# Recognition of an Fe-S metabolism associated domain by a minibinder

A site that combines a β-strand edge with a proline-rich loop poses two chemical problems. The strand exposes backbone groups that need hydrogen-bond partners once water is displaced, whereas prolines offer nonpolar rings and no backbone donors. Such a site, on an Fe-S metabolism associated domain-containing protein, was the target of a 93-residue minibinder. All structures and binding outcomes described here were computed, and none was measured in an experiment.

Target sequence: MSHPPPFDHPFGTALDRNALAERLEAAAGWEARNRLLVQLARELPPLPDAFRNDEYRVAGCESTAWIVTGWQDGRLLVAADSDSRIVKGLLALLLTAYHGRTPAELAGFDFEAWLASLGLQRFLTASRGNGLRAMARTIHDAIAEYSH

Starting binder sequence: MVDLRKLSLEELIEWLVKNSIYHRRRLKDGEIKYMFIIMEKDEEKGKQIIERLRSLDREGKIEFTPVDLGEDYLDFAREKGVQMYELNVKILR

A model of the two together, with the target as the first chain:
């Protein structure tokens, strides 16, 4: 059985890192990759209203974004949303990287390096990069808290 | 089966962690806050969880806040034949 809301999205399970990399390789040029991010945003279900509040809001992100983390059987579950379409697409990438993984599988994982390896370095500029780092930090804080 | 109404706070948290999706975080004052998402086929067990949490709240051992689930959760619960709960529990002292 798939996970319940809010964790019932496809990123990290049905659409894993390899499947995402294949979609990005098929997207010729930066404009096609930008369109793919918009499409990923459309494929990410909205968070239920119960999670669209200050408790789950990402601090230090210029756009409004929410991240929910949870644990089941030693696996990290992640869900997210944003009012910004581009940020929502970036969150889909974040979920692909982290959702359904164990702390052991994520040991040494570098999200920014992974994005760079996919040719998405342009999303690591100033303002977007700061927001993305805040999003990744939220997840790594959850992993650290689980380990203690 | 275990009678959840008789569990200590510690035993209940251990059971919830094993039987839910959960988030745990340490607050600034050192208190621990949990969010649990529970899917439970047995309606009586769901009632026992709620009863025990309310009892511990009245004893001043936790702050317990059930979350009102929206239509999307209710539809999912109906489809899967389960009761669903989102429970926020702050451990006091």
């Amino acid at each position: 059985m798939s996970h319940p809301p809010p964790f019932d999205h496809p990123f990290g399970t049905a659409l894993d890192r390899n499947a995402l990399a294949e979609r990005l390789e098929a997207a010729a040029g930066w404009e096609a990759r930008n369109r793919l991010l918009v499409q990923l945003a459309r494929e990410l279900p909205p968070l239920p209203d119960a999670f669209r509040n200050d408790e789950y809001r990402v601090a230090g992100c210029e756009s409004t974004a929410w991240i929910v983390t949870g644990w089941q059987d030693g696996r990290l579950l992640v869900a997210a949303d944003s009012d910004s379409r581009i940020v929502k697409g970036l969150l889909a990438l974040l979920l692909t990287a982290y959702h359904g993984r164990t702390p052991a599988e994520l040991a040494g994982f570098d999200f920014e390096a992974w994005l760079a390896s996919l040719g998405l370095q342009r999303f690591l500029t100033a303002s977007r990069g700061n927001g993305l780092r805040a999003m990744a930090r939220t997840i790594h804080d959850a992993i650290a808290e689980y380990s203690h | 089966m275990v009678d959840l109404r008789k569990l200590s706070l510690e035993e209940l948290i251990e059971w919830l962690v094993k039987n839910s999706i959960y988030h745990r975080r340490r607050l600034k004052d050192g208190e621990i806050k949990y969010m649990f998402i529970i899917m439970e086929k047995d309606e009586e067990k769901g009632k026992q969880i709620i009863e025990r949490l309310r009892s511990l709240d009245r004893e001043g051992k936790i702050e317990f806040t059930p979350v009102d689930l929206g239509e999307d959760y209710l539809d999912f619960a109906r489809e899967k034949g389960v009761q669903m709960y989102e429970l926020n529990v702050k451990i006091l002292r």

In the starting model, the binder's first strand ran beside target Thr69 to Gln72, with salt bridges reaching target Glu55 and Glu145. Its second strand and third helix met the target's N-terminal prolines, and its fourth strand approached target Phe51. Each step made substitutions in the incumbent, the best binder up to that point.

Step 1. For this binder, changing Met39 to Phe, Met84 to Ile and Asn88 to Leu was predicted to hinder binding severely. On the second strand, Phe39 kept the methionine's contact with target Pro4 but lost that with target Met1. The two fourth-strand substitutions gave up glancing contacts with target Pro4 and Tyr56. These small losses did not readily explain so large a decline. The starting design remained the incumbent.

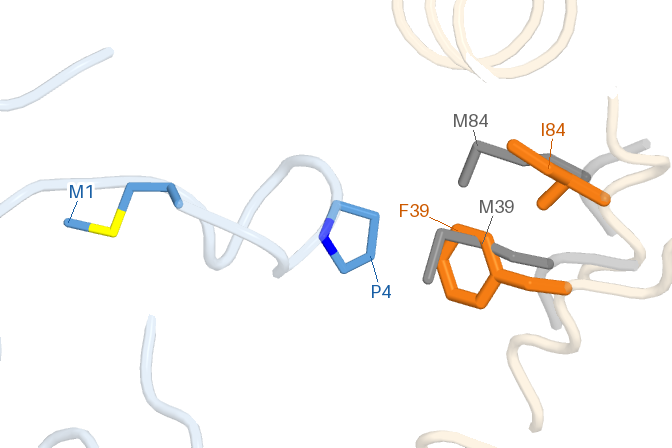
Binder Met39 to Phe and Met84 to Ile, with old side chains in gray, new ones in orange, and target Met1 and Pro4 in blue. Dashes in these pictures mark polar contacts in a single prediction; the text counts only contacts that most of the models share.

Step 2. The combination of Glu31 to Ser, Ile37 to Gln and Lys80 to Leu was, by prediction, a major setback. The binder could no longer be placed reliably on the target. Of the original residues, only Ile37, on the second strand, had reached the site, brushing target Pro4 through Phe7 and Phe51. An amide may have been poorly accommodated among those nonpolar rings, although its effect was not isolated. The variant was discarded.

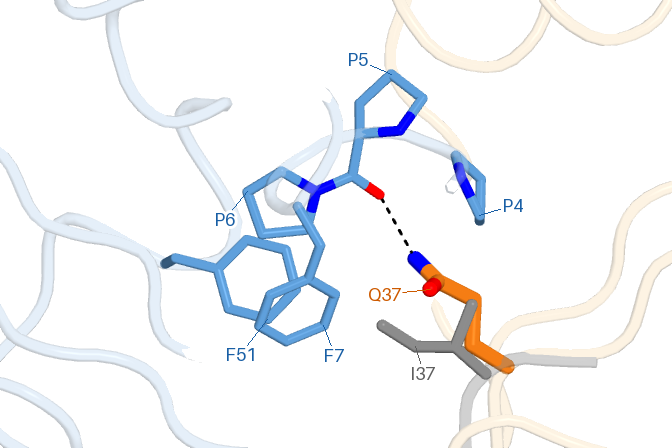
Binder Ile37 to Gln, beside target Pro4, Pro5, Pro6, Phe7 and Phe51.

Step 3. When Glu86 to Leu was introduced into the incumbent, modelled binding improved. Both side chains lay against target Phe51 from the fourth strand, but leucine can cover an aromatic ring without the cost of stripping water from a carboxylate, which probably explained the gain. Binder Ile37 also settled against target Phe7. Leu86 was carried forward.

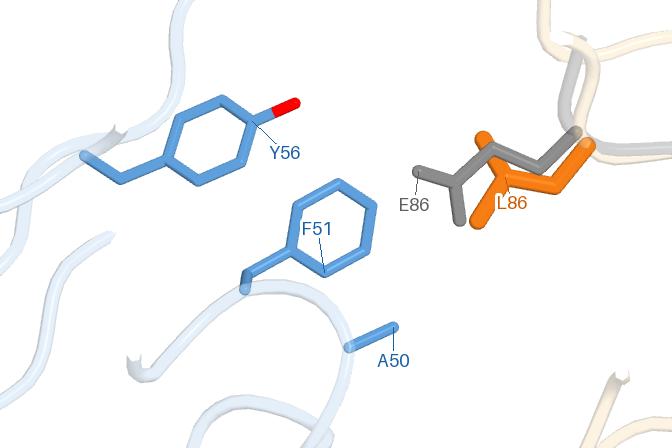
Binder Glu86 to Leu, with target Ala50, Phe51 and Tyr56.

Step 4. Within the binder, the changes His23 to Asn, Asp72 to Glu and Phe76 to Tyr increased predicted affinity. On the first strand, Asn23 preserved the histidine's hydrogen bonds to target Thr69, including that to its backbone. On the third helix, the longer Glu72 just reached target Pro48, while Tyr76 covered target Pro4 and Pro5 as phenylalanine had. The contacts changed too little to reveal the source of the gain. All three substitutions entered the incumbent.

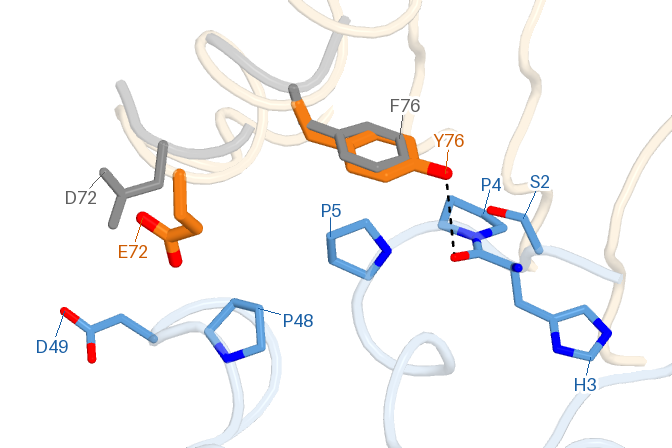
Binder Phe76 to Tyr and Asp72 to Glu, with target Ser2 through Pro5, Pro48 and Asp49.

Step 5. Consider Ile37 to Gly, Met39 to Gln and Tyr73 to Leu, which together worsened computed binding. Gly37 had no side chain to offer target Phe7, and Gln39 only grazed the target's prolines. On the third helix, Leu73 lost both the contact with target Phe51 and a hydrogen bond to the backbone of target Pro5. The binder shifted: its Ile21 traded packing against target Phe7, Gly70 and Gln72 for a backbone hydrogen bond to Gln72, and its Tyr22 moved onto target Pro4 and Phe7. Removing so much bulk plausibly unseated the interface, and the incumbent stood.

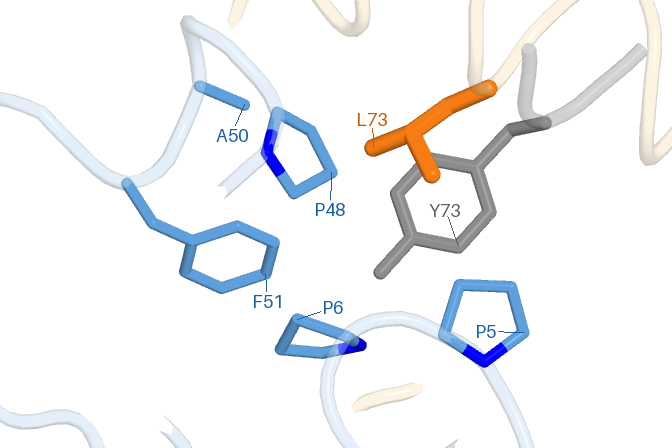
Binder Tyr73 to Leu, among target Pro5, Pro6, Pro48, Ala50 and Phe51.

Step 6. For this binder, Met39 to Gln alone was predicted to be roughly binding-neutral. Glutamine, similar in length to methionine, still rested on target Pro4, although a backbone hydrogen bond from binder Arg26 to target Glu145 disappeared. This substitution by itself therefore did not account for the preceding decline. The incumbent kept Met39.

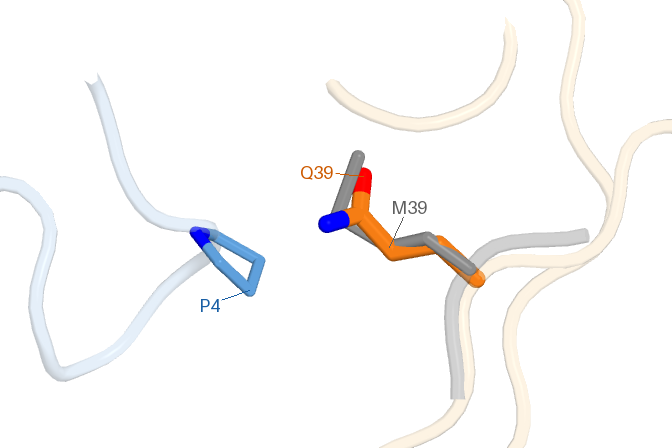
Binder Met39 to Gln, next to target Pro4.

Step 7. The set of Arg24 to Phe, Asp68 to Val and Tyr76 to Met was computed to be a severe setback, leaving no trustworthy arrangement of the complex. Arg24, on the first strand, had formed a salt bridge with target Glu145, which phenylalanine could not reproduce. Tyr76 had laid a ring against the target's prolines, whereas Asp68 sat in a loop without lasting contact. Loss of the charge pair, the ring or both may have been responsible. Nothing was retained.

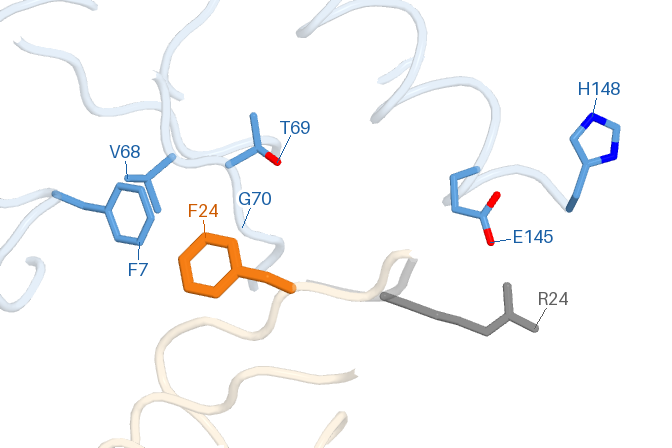
Binder Arg24 to Phe, superimposed on the earlier design's pose, near target Phe7, Val68 through Gly70, Glu145 and His148.

Step 8. When Arg24 to His, Tyr73 to Arg, Met84 to Ile and Leu86 to Met were introduced, predicted binding was greatly weakened, and the binder's position was again uncertain. Histidine, shorter and mostly uncharged, was presumably a poor partner for target Glu145. Arg73 brought a charge to a position that had faced target Pro5, Pro48 and Phe51. The fourth-strand substitutions, beside target Pro4 and Phe51, could also have contributed. The incumbent was unchanged.

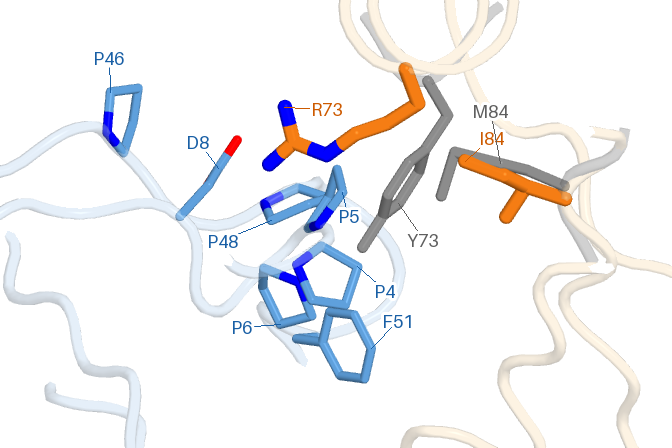
Binder Tyr73 to Arg and Met84 to Ile, with target residues including Pro4, Pro5, Asp8, Pro48 and Phe51.

Step 9. Within the binder, the changes Val2 to Glu, Met39 to Gln, Asp68 to Pro and Tyr73 to Phe raised the expected affinity. Phe73 gave up the hydrogen bond to target Pro5 but kept its ring against target Pro5, Pro48 and Phe51, suggesting that the hydroxyl was dispensable. Binder Glu72 and Met84 made firmer contact with target Pro48 and Pro4, respectively. Gln39 stayed on target Pro4, and the bond between binder Arg26 and target Glu145 was lost again. Loop residues Glu2 and Pro68 made no persistent contact, though proline might have stiffened its loop. No single substitution could be credited, and all four were carried forward.

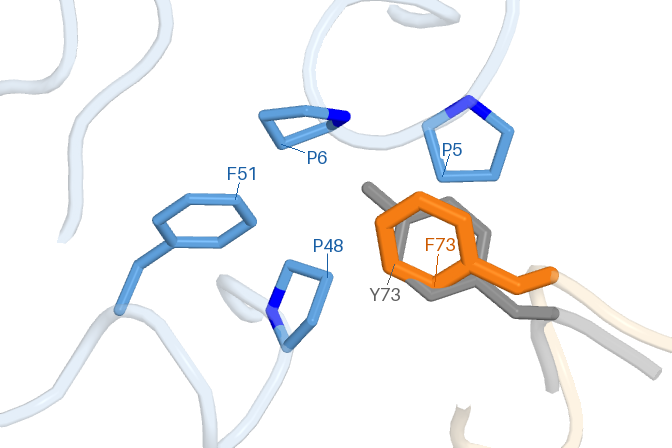
Binder Tyr73 to Phe, with target Pro5, Pro6, Pro48 and Phe51.

Step 10. Consider Ile37 to Val, Glu72 to Tyr, Phe73 to Leu and Leu86 to Tyr, which jointly worsened modelled binding. Tyr72 gained a hydrogen bond to target Asp8, and Tyr86 another to the backbone of target Pro5. However, the shorter Val37 only skimmed target Phe7, Leu73 fell short of target Phe51, and binder Gln39 and Tyr76 lost their respective contacts with target Pro4 and His3. The new polar bonds apparently did not repay the lost packing, and the incumbent held.

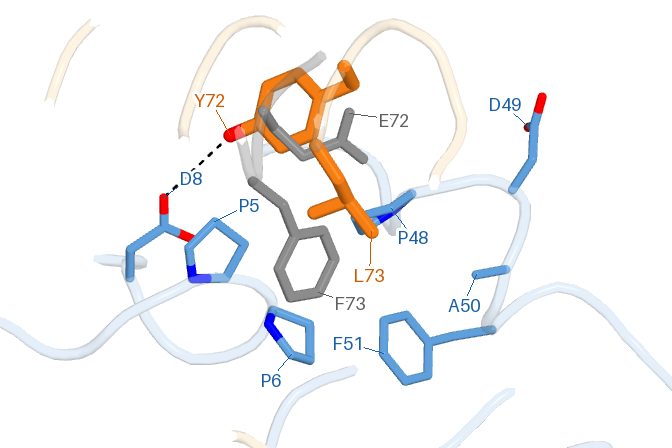
Binder Phe73 to Leu and Glu72 to Tyr, with target residues including Pro5, Asp8, Pro48 and Phe51.

Step 11. Changing Gln39, Glu72 and Phe73 each to Tyr was a predicted setback. Tyr39 hydrogen-bonded to the backbone of target Pro5, and Tyr72 to target Asp8. Meanwhile, position 72 parted from target Pro48, position 73 from target Phe51, binder Tyr76 from target His3, and binder Met84 from target Pro4. Since Tyr73 had reached Phe51 in an earlier incumbent, crowding by the added rings was a possible cause. The substitutions were dropped.

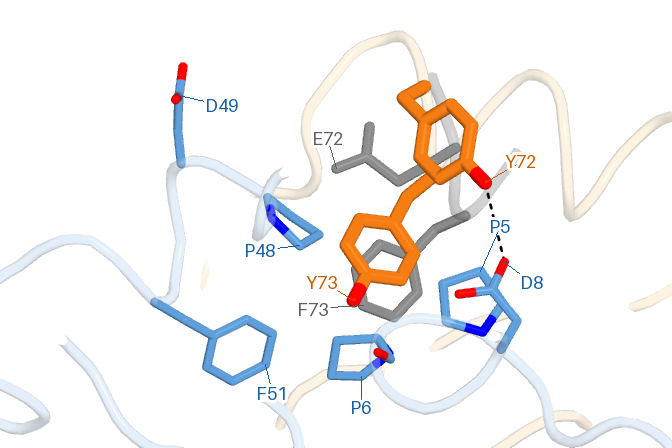
Binder Phe73 to Tyr and Glu72 to Tyr, near target Pro5, Pro6, Asp8, Pro48, Asp49 and Phe51.

Step 12. When Ile21 to Tyr, Val67 to Phe and Lys80 to Ser were introduced, computed binding weakened. Ile21, on the first strand, had nestled among target Pro4, Phe7, Gly70, Gln72 and Leu77. Tyrosine added a hydrogen bond to target His3 but lost the contact with Gly70, perhaps being too large to sit as deeply. Target Pro4 gained contact with binder Ile37 and lost it with binder Met84. Neither Phe67, in a loop, nor Ser80, on the third helix, engaged the target steadily. The incumbent remained.

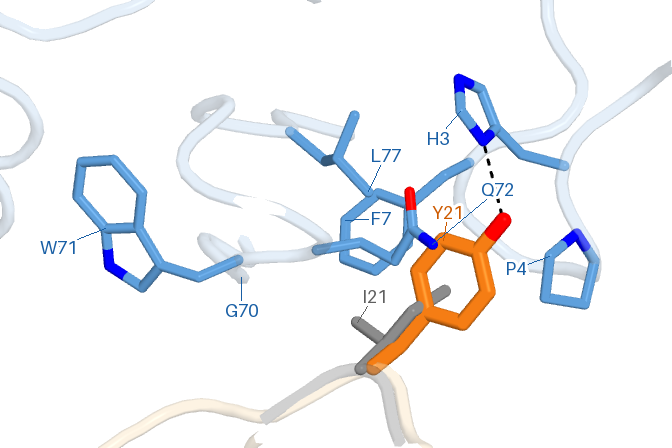
Binder Ile21 to Tyr, among target His3, Pro4, Phe7, Gly70 through Gln72 and Leu77.

Step 13. Within the binder, the changes Tyr22 to Asn, Arg25 to Ile and Val67 to Tyr decreased predicted affinity. On the first strand, Asn22 kept the main-chain hydrogen bond with target Trp71 but lost the ring contacts with target Trp71 and Tyr146. Ile25 forfeited the salt bridge to target Glu55, and Tyr67 a faint contact with target Ala50. Backbone pairing thus seemed to benefit from side-chain support. The variant was set aside.

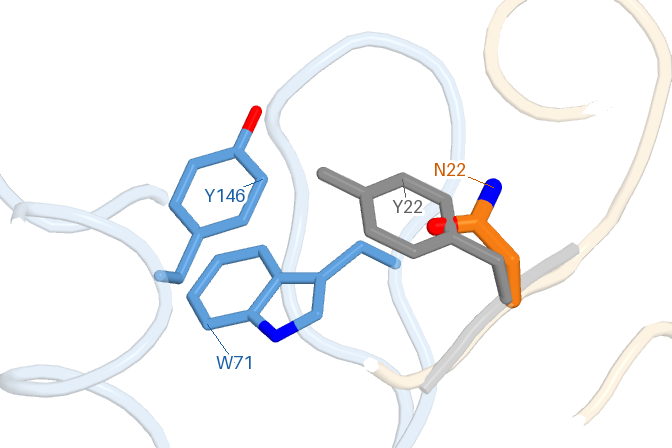
Binder Tyr22 to Asn, beside target Trp71 and Tyr146.

Step 14. Consider Ile21 to Gln, Asn23 to Met, Ile37 to Tyr and Gln39 to Phe, which sharply worsened predicted binding. No dependable complex emerged, so only the former contacts could guide interpretation. Gln21 put a polar group at a largely nonpolar contact, and Met23 lacked the amide that had bonded to target Thr69. The rings at 37 and 39 may also have crowded target Phe7 and Pro4. None was adopted.

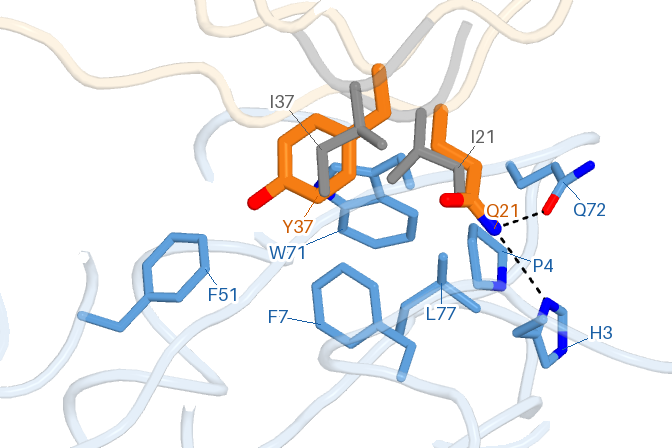
Binder Ile21 to Gln and Ile37 to Tyr, with target residues including Pro4, Phe7, Phe51, Gln72 and Leu77.

Step 15. For this binder, Ile50 to Glu, Val67 to Lys, Glu72 to Tyr and Phe73 to Tyr were together predicted to hinder binding. Tyr72 left target Pro5 and only brushed target Pro48, Tyr73 lost target Phe51, and binder Tyr76 lost target His3. Looser packing along the third helix was a plausible cause, though Glu50 on the second helix and Lys67, neither in steady contact, could have acted indirectly. The incumbent was retained.

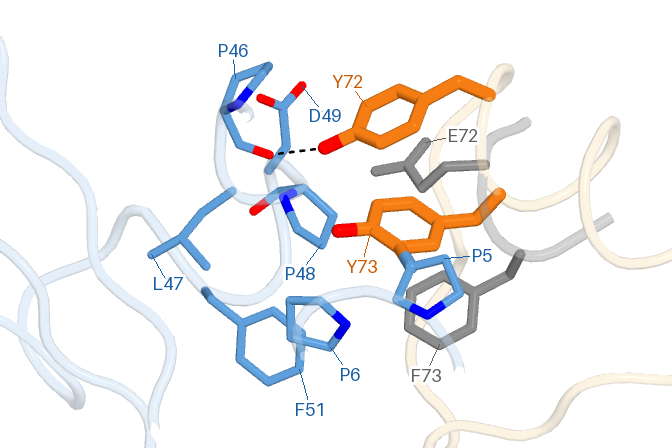
Binder Phe73 to Tyr and Glu72 to Tyr, with target Pro5, Pro6, Pro46 through Asp49 and Phe51.

The best design was that of step 9, predicted to bind far better than the start. It carried Glu86 to Leu from step 3; His23 to Asn, Asp72 to Glu and Phe76 to Tyr from step 4; and Val2 to Glu, Met39 to Gln, Asp68 to Pro and Tyr73 to Phe from step 9.

Final binder sequence: MEDLRKLSLEELIEWLVKNSIYNRRRLKDGEIKYMFIIQEKDEEKGKQIIERLRSLDREGKIEFTPVPLGEEFLDYAREKGVQMYLLNVKILR

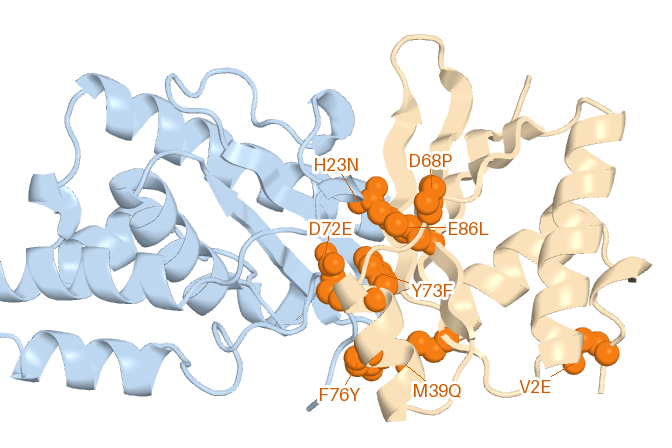
The final complex, with the target in pale blue, the binder in pale orange and side chains that differ from the start as orange spheres.

Along the binder's first strand, the predictions favored backbone pairing supported by well-matched side chains. These were an aliphatic Ile21 between the target's loop and strands, an aromatic Tyr22 against target Trp71 and Tyr146, and a hydrogen-bonding residue at 23 for target Thr69. Positive charges flanked them, binder Arg24 meeting target Glu145, and binder Arg25 and the second strand's Lys33, which was never varied, meeting target Glu55.

Over the target's prolines and phenylalanines, the predictions favored closely fitted nonpolar surface: binder Ile37, Met84 and Leu86, with aromatic rings at 73 and 76. Flexible side chains suited the neighboring positions, Glu at 72 and either Met or Gln at 39. Leucine in place of glutamate at 86 was the only gain isolated by a single substitution, so most of these preferences were inferred from combinations. With that reservation, the predictions argued against removing the salt bridges, replacing Ile21 or Ile37, adding rings at 39 or 72, and trading nonpolar packing for extra hydrogen bonds.